# Reading an Antibody Interface on the HicB Antitoxin

The target is the antitoxin HicB from Cytophagales, and the sequence shown may be one domain of it. HicB proteins neutralize a partner toxin, HicA.

Target sequence: MQQATYRVLLRREPEGLYTAMVPSIPGCVTWGETIEEAIAMAREAAEGCLEVYAEKGISIMDDSETFEYSIYLPSTHLTNQAA

The binder is an antibody Fv, a VH domain paired with a VL domain. Residues are numbered sequentially along each chain.

Starting design, VH and VL: VH: DVQLQESGPSLVKPSQTLSLTCSVTGDSITSTRWSWIRKFPGNRLEYMGFVNHDGNPYYNPSLKSRISITRDTSKNQYYLDLNSVTTEDTATYYCANRNLDYWGQGTLVTVSA VL: DIVLTQSPATLSVTPGNSVSLSCRASQSVLFNLHWYQQKSHESPRLLIKYVATRESGIPSRFSGSGSGTDFTLSINSVETEDFGMYFCQQDRTPLYTFGGGTKLEIK

In silico complex, binder last:
Amino acid sequence: MQQATYRVLLRREPEGLYTAMVPSIPGCVTWGETIEEAIAMAREAAEGCLEVYAEKGISIMDDSETFEYSIYLPSTHLTNQAA
Amino acid sequence: DVQLQESGPSLVKPSQTLSLTCSVTGDSITSTRWSWIRKFPGNRLEYMGFVNHDGNPYYNPSLKSRISITRDTSKNQYYLDLNSVTTEDTATYYCANRNLDYWGQGTLVTVSA
Amino acid sequence: DIVLTQSPATLSVTPGNSVSLSCRASQSVLFNLHWYQQKSHESPRLLIKYVATRESGIPSRFSGSGSGTDFTLSINSVETEDFGMYFCQQDRTPLYTFGGGTKLEIK
Repeated sequence: MQQATYRVLLRREPEGLYTAMVPSIPGCVTWGETIEEAIAMAREAAEGCLEVYAEKGISIMDDSETFEYSIYLPSTHLTNQAA
Repeated sequence: DVQLQESGPSLVKPSQTLSLTCSVTGDSITSTRWSWIRKFPGNRLEYMGFVNHDGNPYYNPSLKSRISITRDTSKNQYYLDLNSVTTEDTATYYCANRNLDYWGQGTLVTVSA
Repeated sequence: DIVLTQSPATLSVTPGNSVSLSCRASQSVLFNLHWYQQKSHESPRLLIKYVATRESGIPSRFSGSGSGTDFTLSINSVETEDFGMYFCQQDRTPLYTFGGGTKLEIK
């Protein structure tokens, strides 16, 4: 059985929750109170999102060909203290 | 299988505190968060809040001044206290797990003088 | 609060016919929309999670579609045991909210 791979990005929010998003599945975003919960919620959400896209005939590419890279930018544009 | 069961009085007088217990079997109440929901006459459902895996609560802002959700891990139970009730708090009260896929049977609480 | 508006409030159908129930959200809930059935004197029963995923044990005549703010629950070839209340629910935020419900009744 072949498996598709999807990356999950997690962000710890100031209020203590974790936002989970699946970048290769548009709109696949959920949350959890722990990292483990957020990943579990992301898996469930991804399965649902993929079913909806399949019903609409929209092709979703998995992350098997995804490359990750971090870039550095001046922090003056990204800080909450920019106010 | 996870099972939840509500218990508590079915009749509460106005201005008193409504107190309910949810007994959980088949899962630990420290494994996830656990919810209280109520259904008013007329079929309106209202999410009341949860207690999380660490015992910290979240409350519906409309109830925040009157509600308390707590737990006892040794009994595998969690609780709802709703203070200063009025007849508008008459409803069927449910406990449920995180995903709301397991619900208790519900308990009707009538608030009446 | 995210308000979920269900329509119609009551839907009368002859068994064997198909129906669609609408749920609209006051702001996008993305795919964080779930459907419940509640029959008289019973607790709510999860039917469909994340818009389209049927819960285990739910008959294939139930299906869900939509995204964002517009969602539909479809019941193909309604059976007599399907009559009751149907609610949508969102968990995009920690304050879960429910729709006002659609009553499915025999015509």

The structures and outcomes here are all computed: every effect comes from scoring the interface in a modelled complex, and no experiment has tested any of them.

In the starting model, the antibody sits across a target helix running from E37 to K56, the neighboring strand residues V29 to W31, and the loop residues G27, E33 and T34. VH covers the E33 and E37 side. Its R33 packs on target W31 and forms a salt bridge with E37, which R98 also does. VL covers the rest: F31 lies among G27, C49, V52 and Y53, Y50 packs on E44 and A45, and D91 and R92 hydrogen-bond to W31 through their backbones.

Each mutant below is compared with the parent sequence, meaning the best design so far. A mutant predicted to bind better becomes the next parent; otherwise the parent stays.

## The E33 loop and the V29 strand

VH N52 is in CDR-H2, where it packs on target E33 and hydrogen-bonds to it. What does the substitution N52S do to this contact?

Result: N52S is predicted to improve binding, and it becomes the parent sequence. S52 keeps the hydrogen bond to E33 but no longer packs on it. VH R33 gains a salt bridge with E33, so better charge pairing beside the smaller side chain may be the reason.

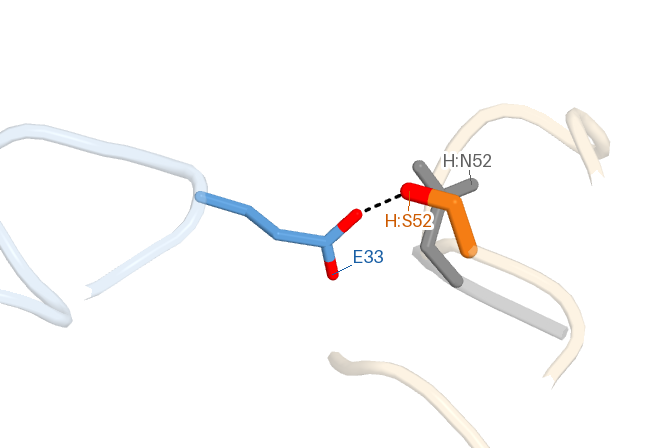
VH N52S beside target E33, with the old side chain in gray, the new one in orange and the target in blue. Only one of the repeated predictions is pictured each time, with dashes for its possible hydrogen bonds; some don't hold up in repeat predictions, and the text doesn't count them.

VL L30, in CDR-L1, packs on target G27 and V29. How does the larger, aromatic side chain of L30F fare there?

Result: The mutant is predicted to impair binding, so the parent stays. F30 still packs on G27 but loses V29. Elsewhere, VL K49 loses its salt bridge with E44, and VL A52 no longer packs on E51. The lost hydrophobic contact with V29 is a plausible cause, though these other losses may contribute.

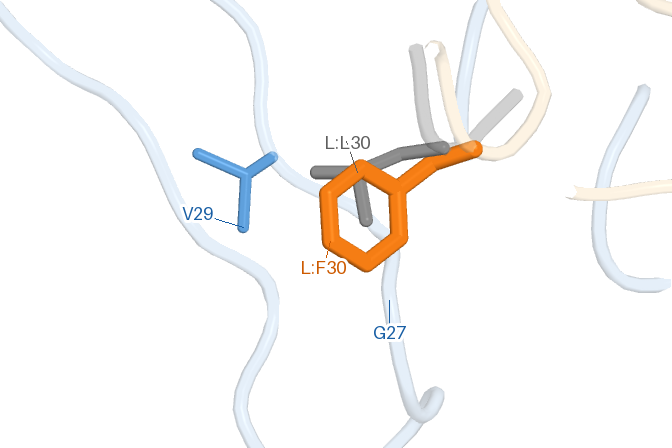
VL L30F near target G27 and V29.

## The light-chain edge at W31

VL D91, in CDR-L3, hydrogen-bonds to target W31 through its backbone, so its side chain is not part of that bond. What happens when D91N removes the negative charge at nearly constant size?

Result: D91N is computed to be neither favorable nor unfavorable to any clear degree, and the parent is kept. The backbone bond to W31 persists, and VH H53 gains a hydrogen bond to E33. With size and the main contact both preserved, little change is reasonable.

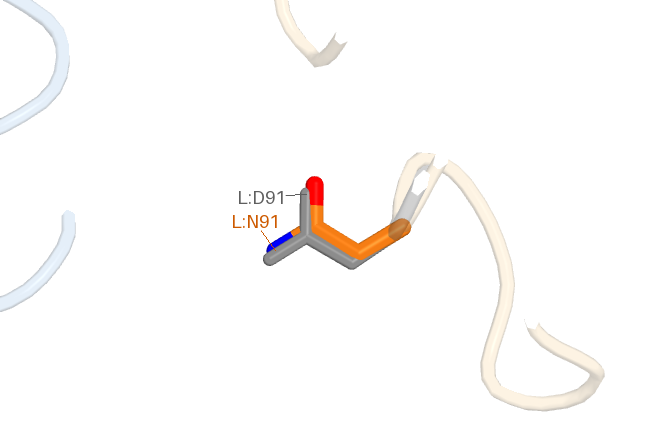
VL D91N, with no target residue close enough to be drawn.

The same D91 can instead be shortened. What does D91S do, given that the backbone bond needs no particular side chain?

Result: This substitution is computed to be favorable, and D91S joins the parent sequence. S91 keeps the backbone bond to W31. VH H53 now packs on E33 and hydrogen-bonds to it, and VL N32 gains a hydrogen bond to T30. Since removing the charge alone changes little in D91N, the smaller size of serine is the likelier reason.

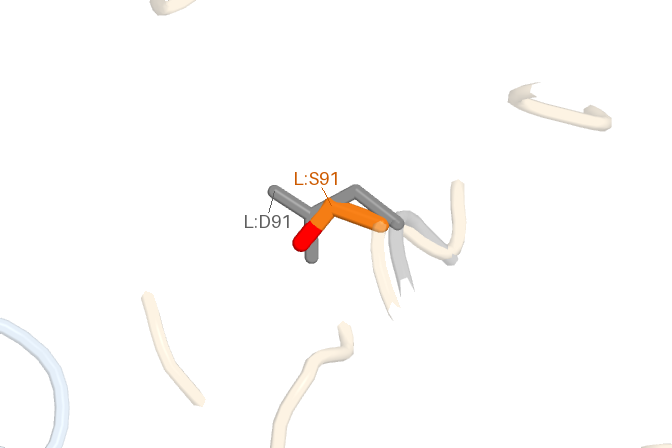
VL D91S, with no target residue close enough to be drawn.

Position 91 of VL now holds serine, still bonded to W31 through its backbone. What does S91E do by adding both length and negative charge?

Result: Binding is predicted to be impaired, and S91 remains. E91 retains the backbone bond, and VH R98 gains packing on M41, but VL N32 loses its hydrogen bond to T30. The bulkier side chain probably suits this position less well.

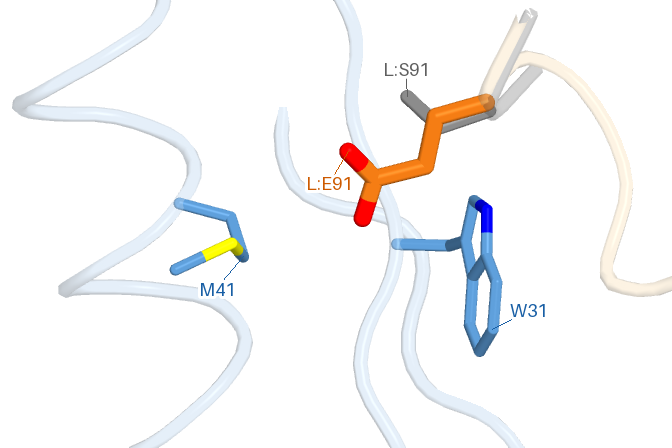
VL S91E near target W31 and M41.

## The heavy-chain loops over E33, M41 and E44

VH N99, in CDR-H3, makes only slight contact with target M41 and E44. Can the longer, positively charged side chain of N99K make more of these neighbors?

Result: N99K is predicted to leave binding about where it was, and the parent is unchanged. K99 does pack on M41 and form a salt bridge with E44, while VL Y50 gains a hydrogen bond to T30. The contacts do not explain why these additions bring no predicted benefit.

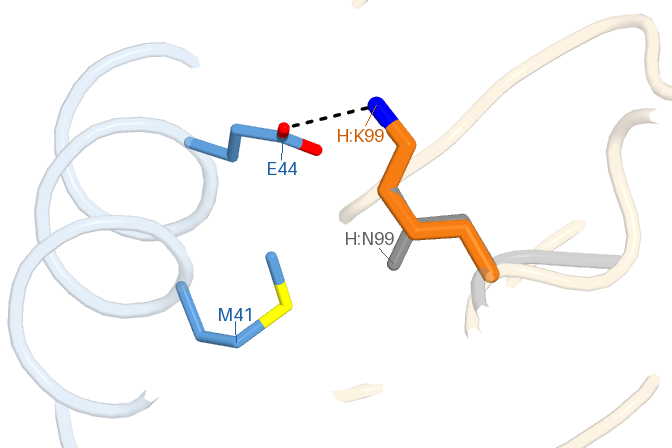
VH N99K near target M41 and E44.

VH H53, in CDR-H2, packs on target E33 and T34 and hydrogen-bonds to E33 through both its side chain and its backbone. What follows from H53T, which puts a smaller side chain here?

Result: The substitution is computed to be unfavorable, so H53 stays. T53 has no lasting contact with the target, probably because it is too small to replace histidine's packing. VH F50 and R98 gain some packing, but on the VL side the K49 salt bridge with E44, the A52 packing on E51 and the T53 hydrogen bond to the backbone of G48 all disappear.

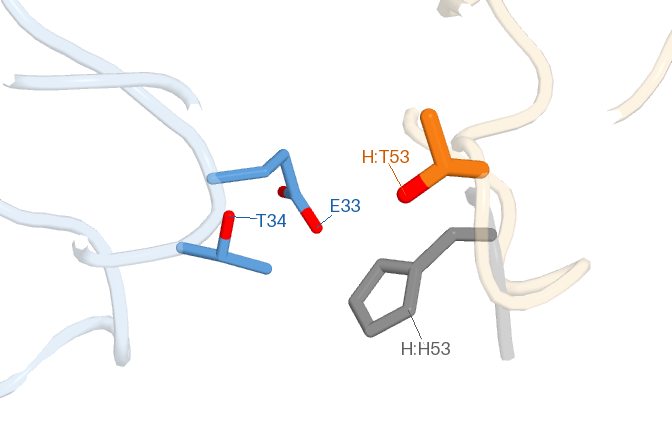
VH H53T near target E33 and T34.

## The light-chain loops over the strand and helix

VL N32, in CDR-L1, uses its side chain to hydrogen-bond to the backbone of target V29 and also bonds to T30. What does the shorter polar residue in N32S do?

Result: Binding is predicted to hold steady, and the parent is retained. S32 only grazes V29, and both hydrogen bonds of N32 are gone. VH H53 also loses its contacts with E33, while VH F50 gains packing there. The contacts alone would suggest a penalty, and they do not explain its absence.

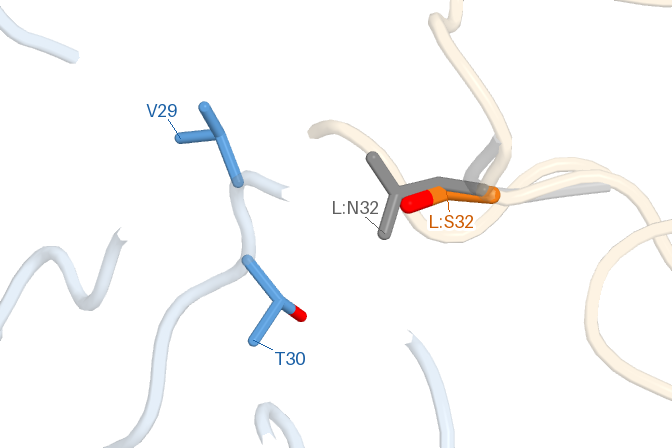
VL N32S near target V29 and T30.

VL Y50, in CDR-L2, packs on target E44 and A45. What does Y50F do by removing only the hydroxyl group?

Result: Y50F is predicted to improve binding and enters the parent sequence. F50 packs on the same two residues, so the contact list shows no new interaction. One possible reason is that the hydroxyl has no hydrogen bond to the target in the parent, and the less polar ring is easier to bury.

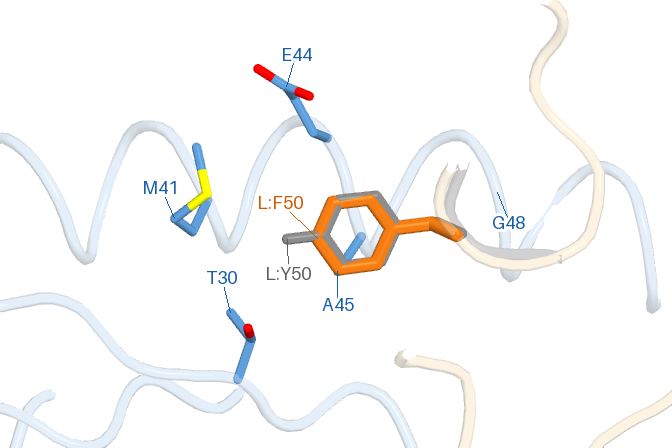
VL Y50F near target E44 and A45, with T30, M41 and G48 also drawn.

VL Y96, in CDR-L3, packs on target W31, ring against ring. What does Y96L do by replacing this aromatic side chain with an aliphatic one?

Result: The mutant is computed to be roughly neutral, and Y96 is kept. L96 has no lasting contact with the target. The packing on W31 therefore seems to contribute little by itself in this model.

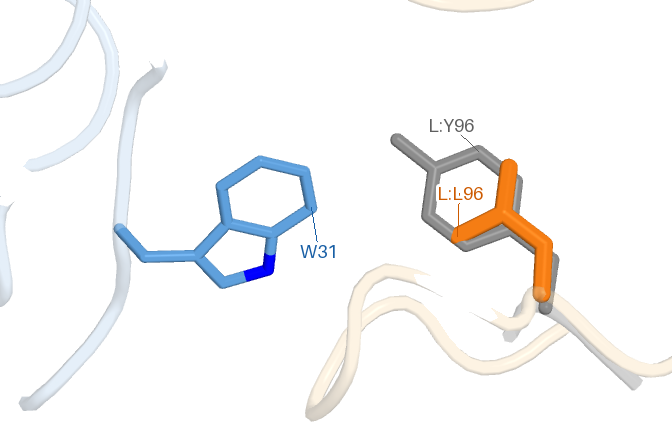
VL Y96L near target W31.

## Returning to CDR-L1 and its neighbors

VL L30 packs on target V29 in the current parent. What happens with L30Y, an aromatic substitution that also carries a hydroxyl?

Result: L30Y is predicted to make no clear difference, so L30 stays. Y30 packs on both G27 and V29. Around it, gains by VH F50, VL N32 and VL R92 accompany lost packing by VH H53 on T34 and VL Y96 on W31. Unlike F30, Y30 keeps the V29 contact, which may be why it is tolerated.

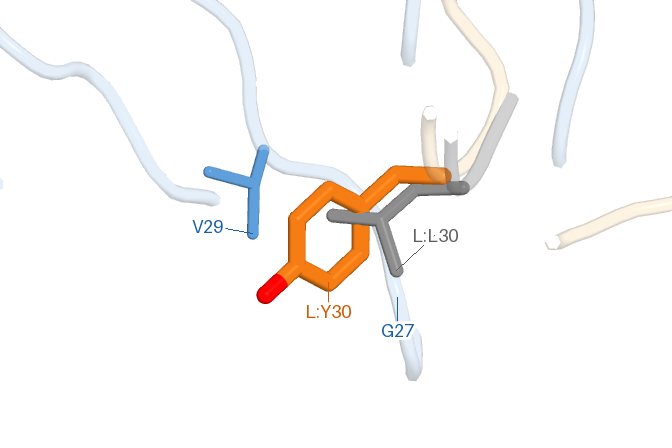
VL L30Y near target G27 and V29.

VL F31 packs on target G27, C49, V52 and Y53. What does F31P do with a small, rigid residue in its place?

Result: F31P is predicted to impair binding, and F31 is retained. P31 packs on A45 and C49 but loses G27, V52 and Y53. VL L30 also loses V29, and VL T53 loses its hydrogen bond to G48. Proline probably offers too little hydrophobic surface to replace the ring.

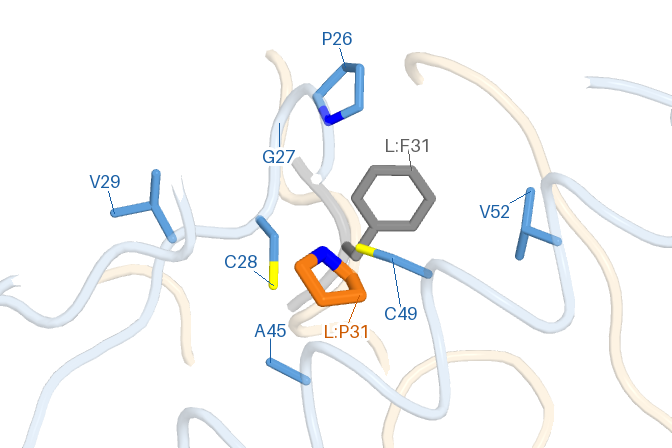
VL F31P among target residues including G27, A45, C49 and V52.

The same F31 can be exchanged for a long, charged residue. How does F31R fare among G27, C49, V52 and Y53?

Result: The substitution is computed to be strongly unfavorable, and the parent stands. The model does not settle on a reliable placement for R31. A likely reason is the cost of placing a positive charge in a largely hydrophobic patch.

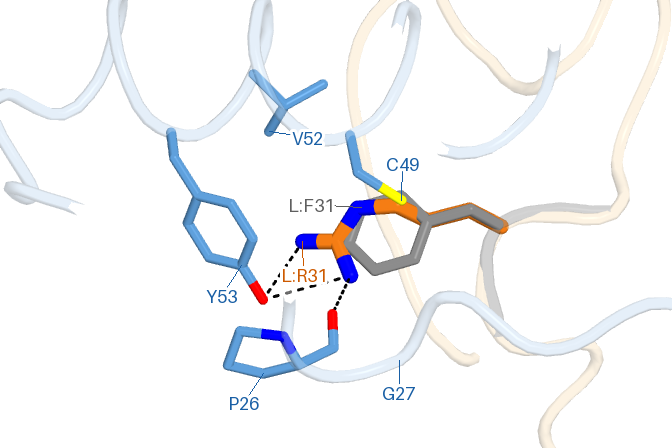
VL F31R near target P26, G27, C49, V52 and Y53.

VL R92, in CDR-L3, lies at the edge of the interface, making only marginal contact with target V29 and W31. What does R92K change while keeping the positive charge?

Result: Predicted binding is essentially unaffected, and R92 stays. K92 keeps only a marginal contact with W31. A like-for-like charge at a lightly used position would be expected to matter little.

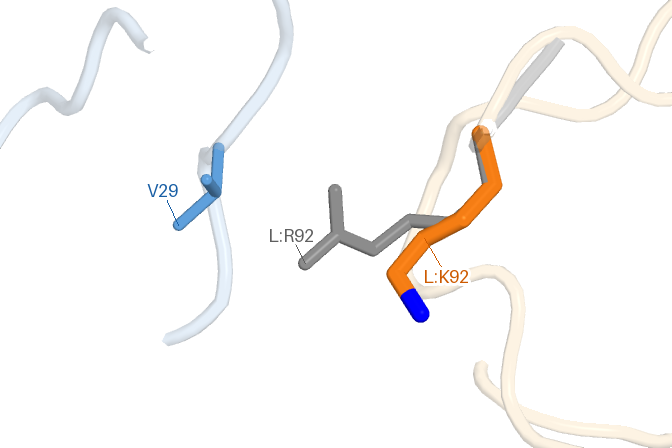
VL R92K near target V29.

VL K49 is a framework residue that packs on target E44 and forms a salt bridge with it. What does K49Y do by exchanging the charge for an aromatic ring?

Result: K49Y is predicted to impair binding, leaving the parent as it was. Y49 still packs on E44, but the salt bridge is gone. Losing the positive charge opposite an acidic residue is the probable reason.

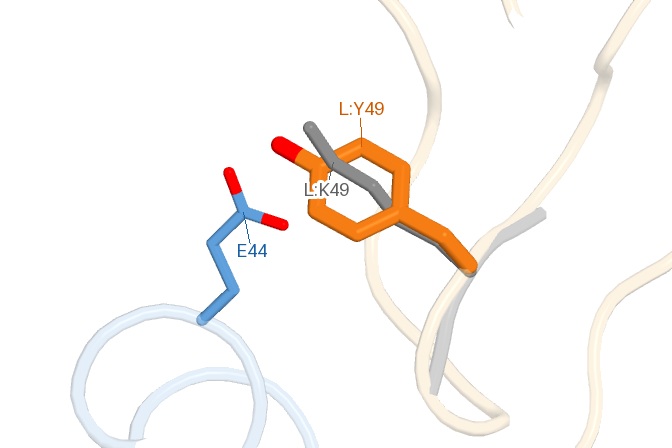
VL K49Y near target E44.

VL F31 still packs on G27, C49, V52 and Y53. Does F31M, hydrophobic but not aromatic, serve in its place?

Result: F31M is computed to be unfavorable, and F31 is kept. M31 holds on to C49 and V52 but loses G27 and Y53. Hydrophobic character alone seems insufficient, and the broad ring probably covers this patch better.

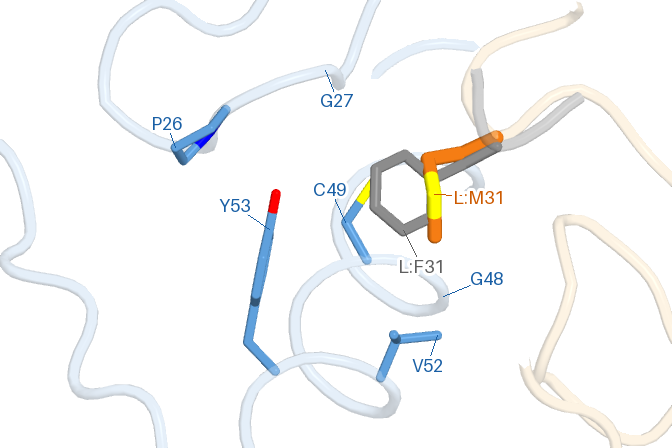
VL F31M near target G27, C49, V52 and Y53.

## The resulting design and what the target wants

The best design carries N52S in VH and D91S/Y50F in VL. It is predicted to bind far better than the starting design.

Final design, VH and VL: VH: DVQLQESGPSLVKPSQTLSLTCSVTGDSITSTRWSWIRKFPGNRLEYMGFVSHDGNPYYNPSLKSRISITRDTSKNQYYLDLNSVTTEDTATYYCANRNLDYWGQGTLVTVSA VL: DIVLTQSPATLSVTPGNSVSLSCRASQSVLFNLHWYQQKSHESPRLLIKFVATRESGIPSRFSGSGSGTDFTLSINSVETEDFGMYFCQQSRTPLYTFGGGTKLEIK

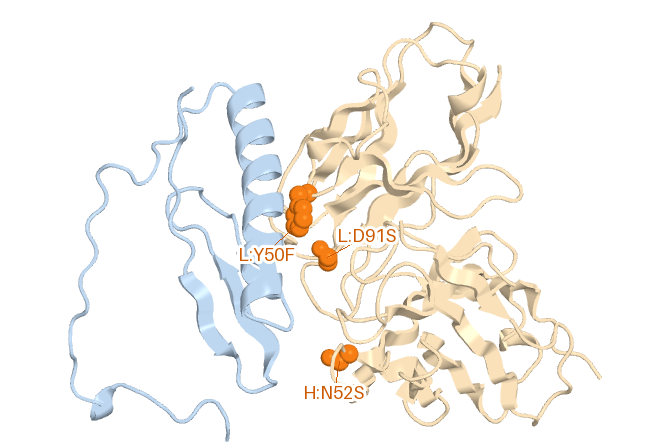
The whole final complex, with the target in pale blue, the binder in pale orange and the side chains that differ from the start as orange spheres.

The predictions favor a large aromatic residue at VL 31, where F31 covers G27, C49, V52 and Y53. Proline and methionine are both predicted to be worse, and a positive charge much worse. Next to it, they favor phenylalanine over tyrosine at VL 50, against E44 and A45, and a positive charge at VL 49 to pair with E44.

At VL 91, the backbone meets W31 and the side chain is best kept small: serine is favored over aspartate, and glutamate is disfavored. On the VH side, serine at 52 and histidine at 53 suit the E33 loop, and threonine is a poor replacement for that histidine. At VL 30, leucine and tyrosine are predicted to serve about equally well, while phenylalanine, which loses V29, does not.

Other positions look more forgiving. The single substitutions tried at VL 32, 92 and 96 and at VH 99 make little predicted difference, even where contacts are gained or lost, so a longer contact list is not a reliable guide by itself. VH R33 and R98 face the acidic E37 and look important in the model, but no substitution tests them. What to avoid, on these predictions, is charge in the patch around F31, bulk at VL 91, and loss of the positive charge facing E44.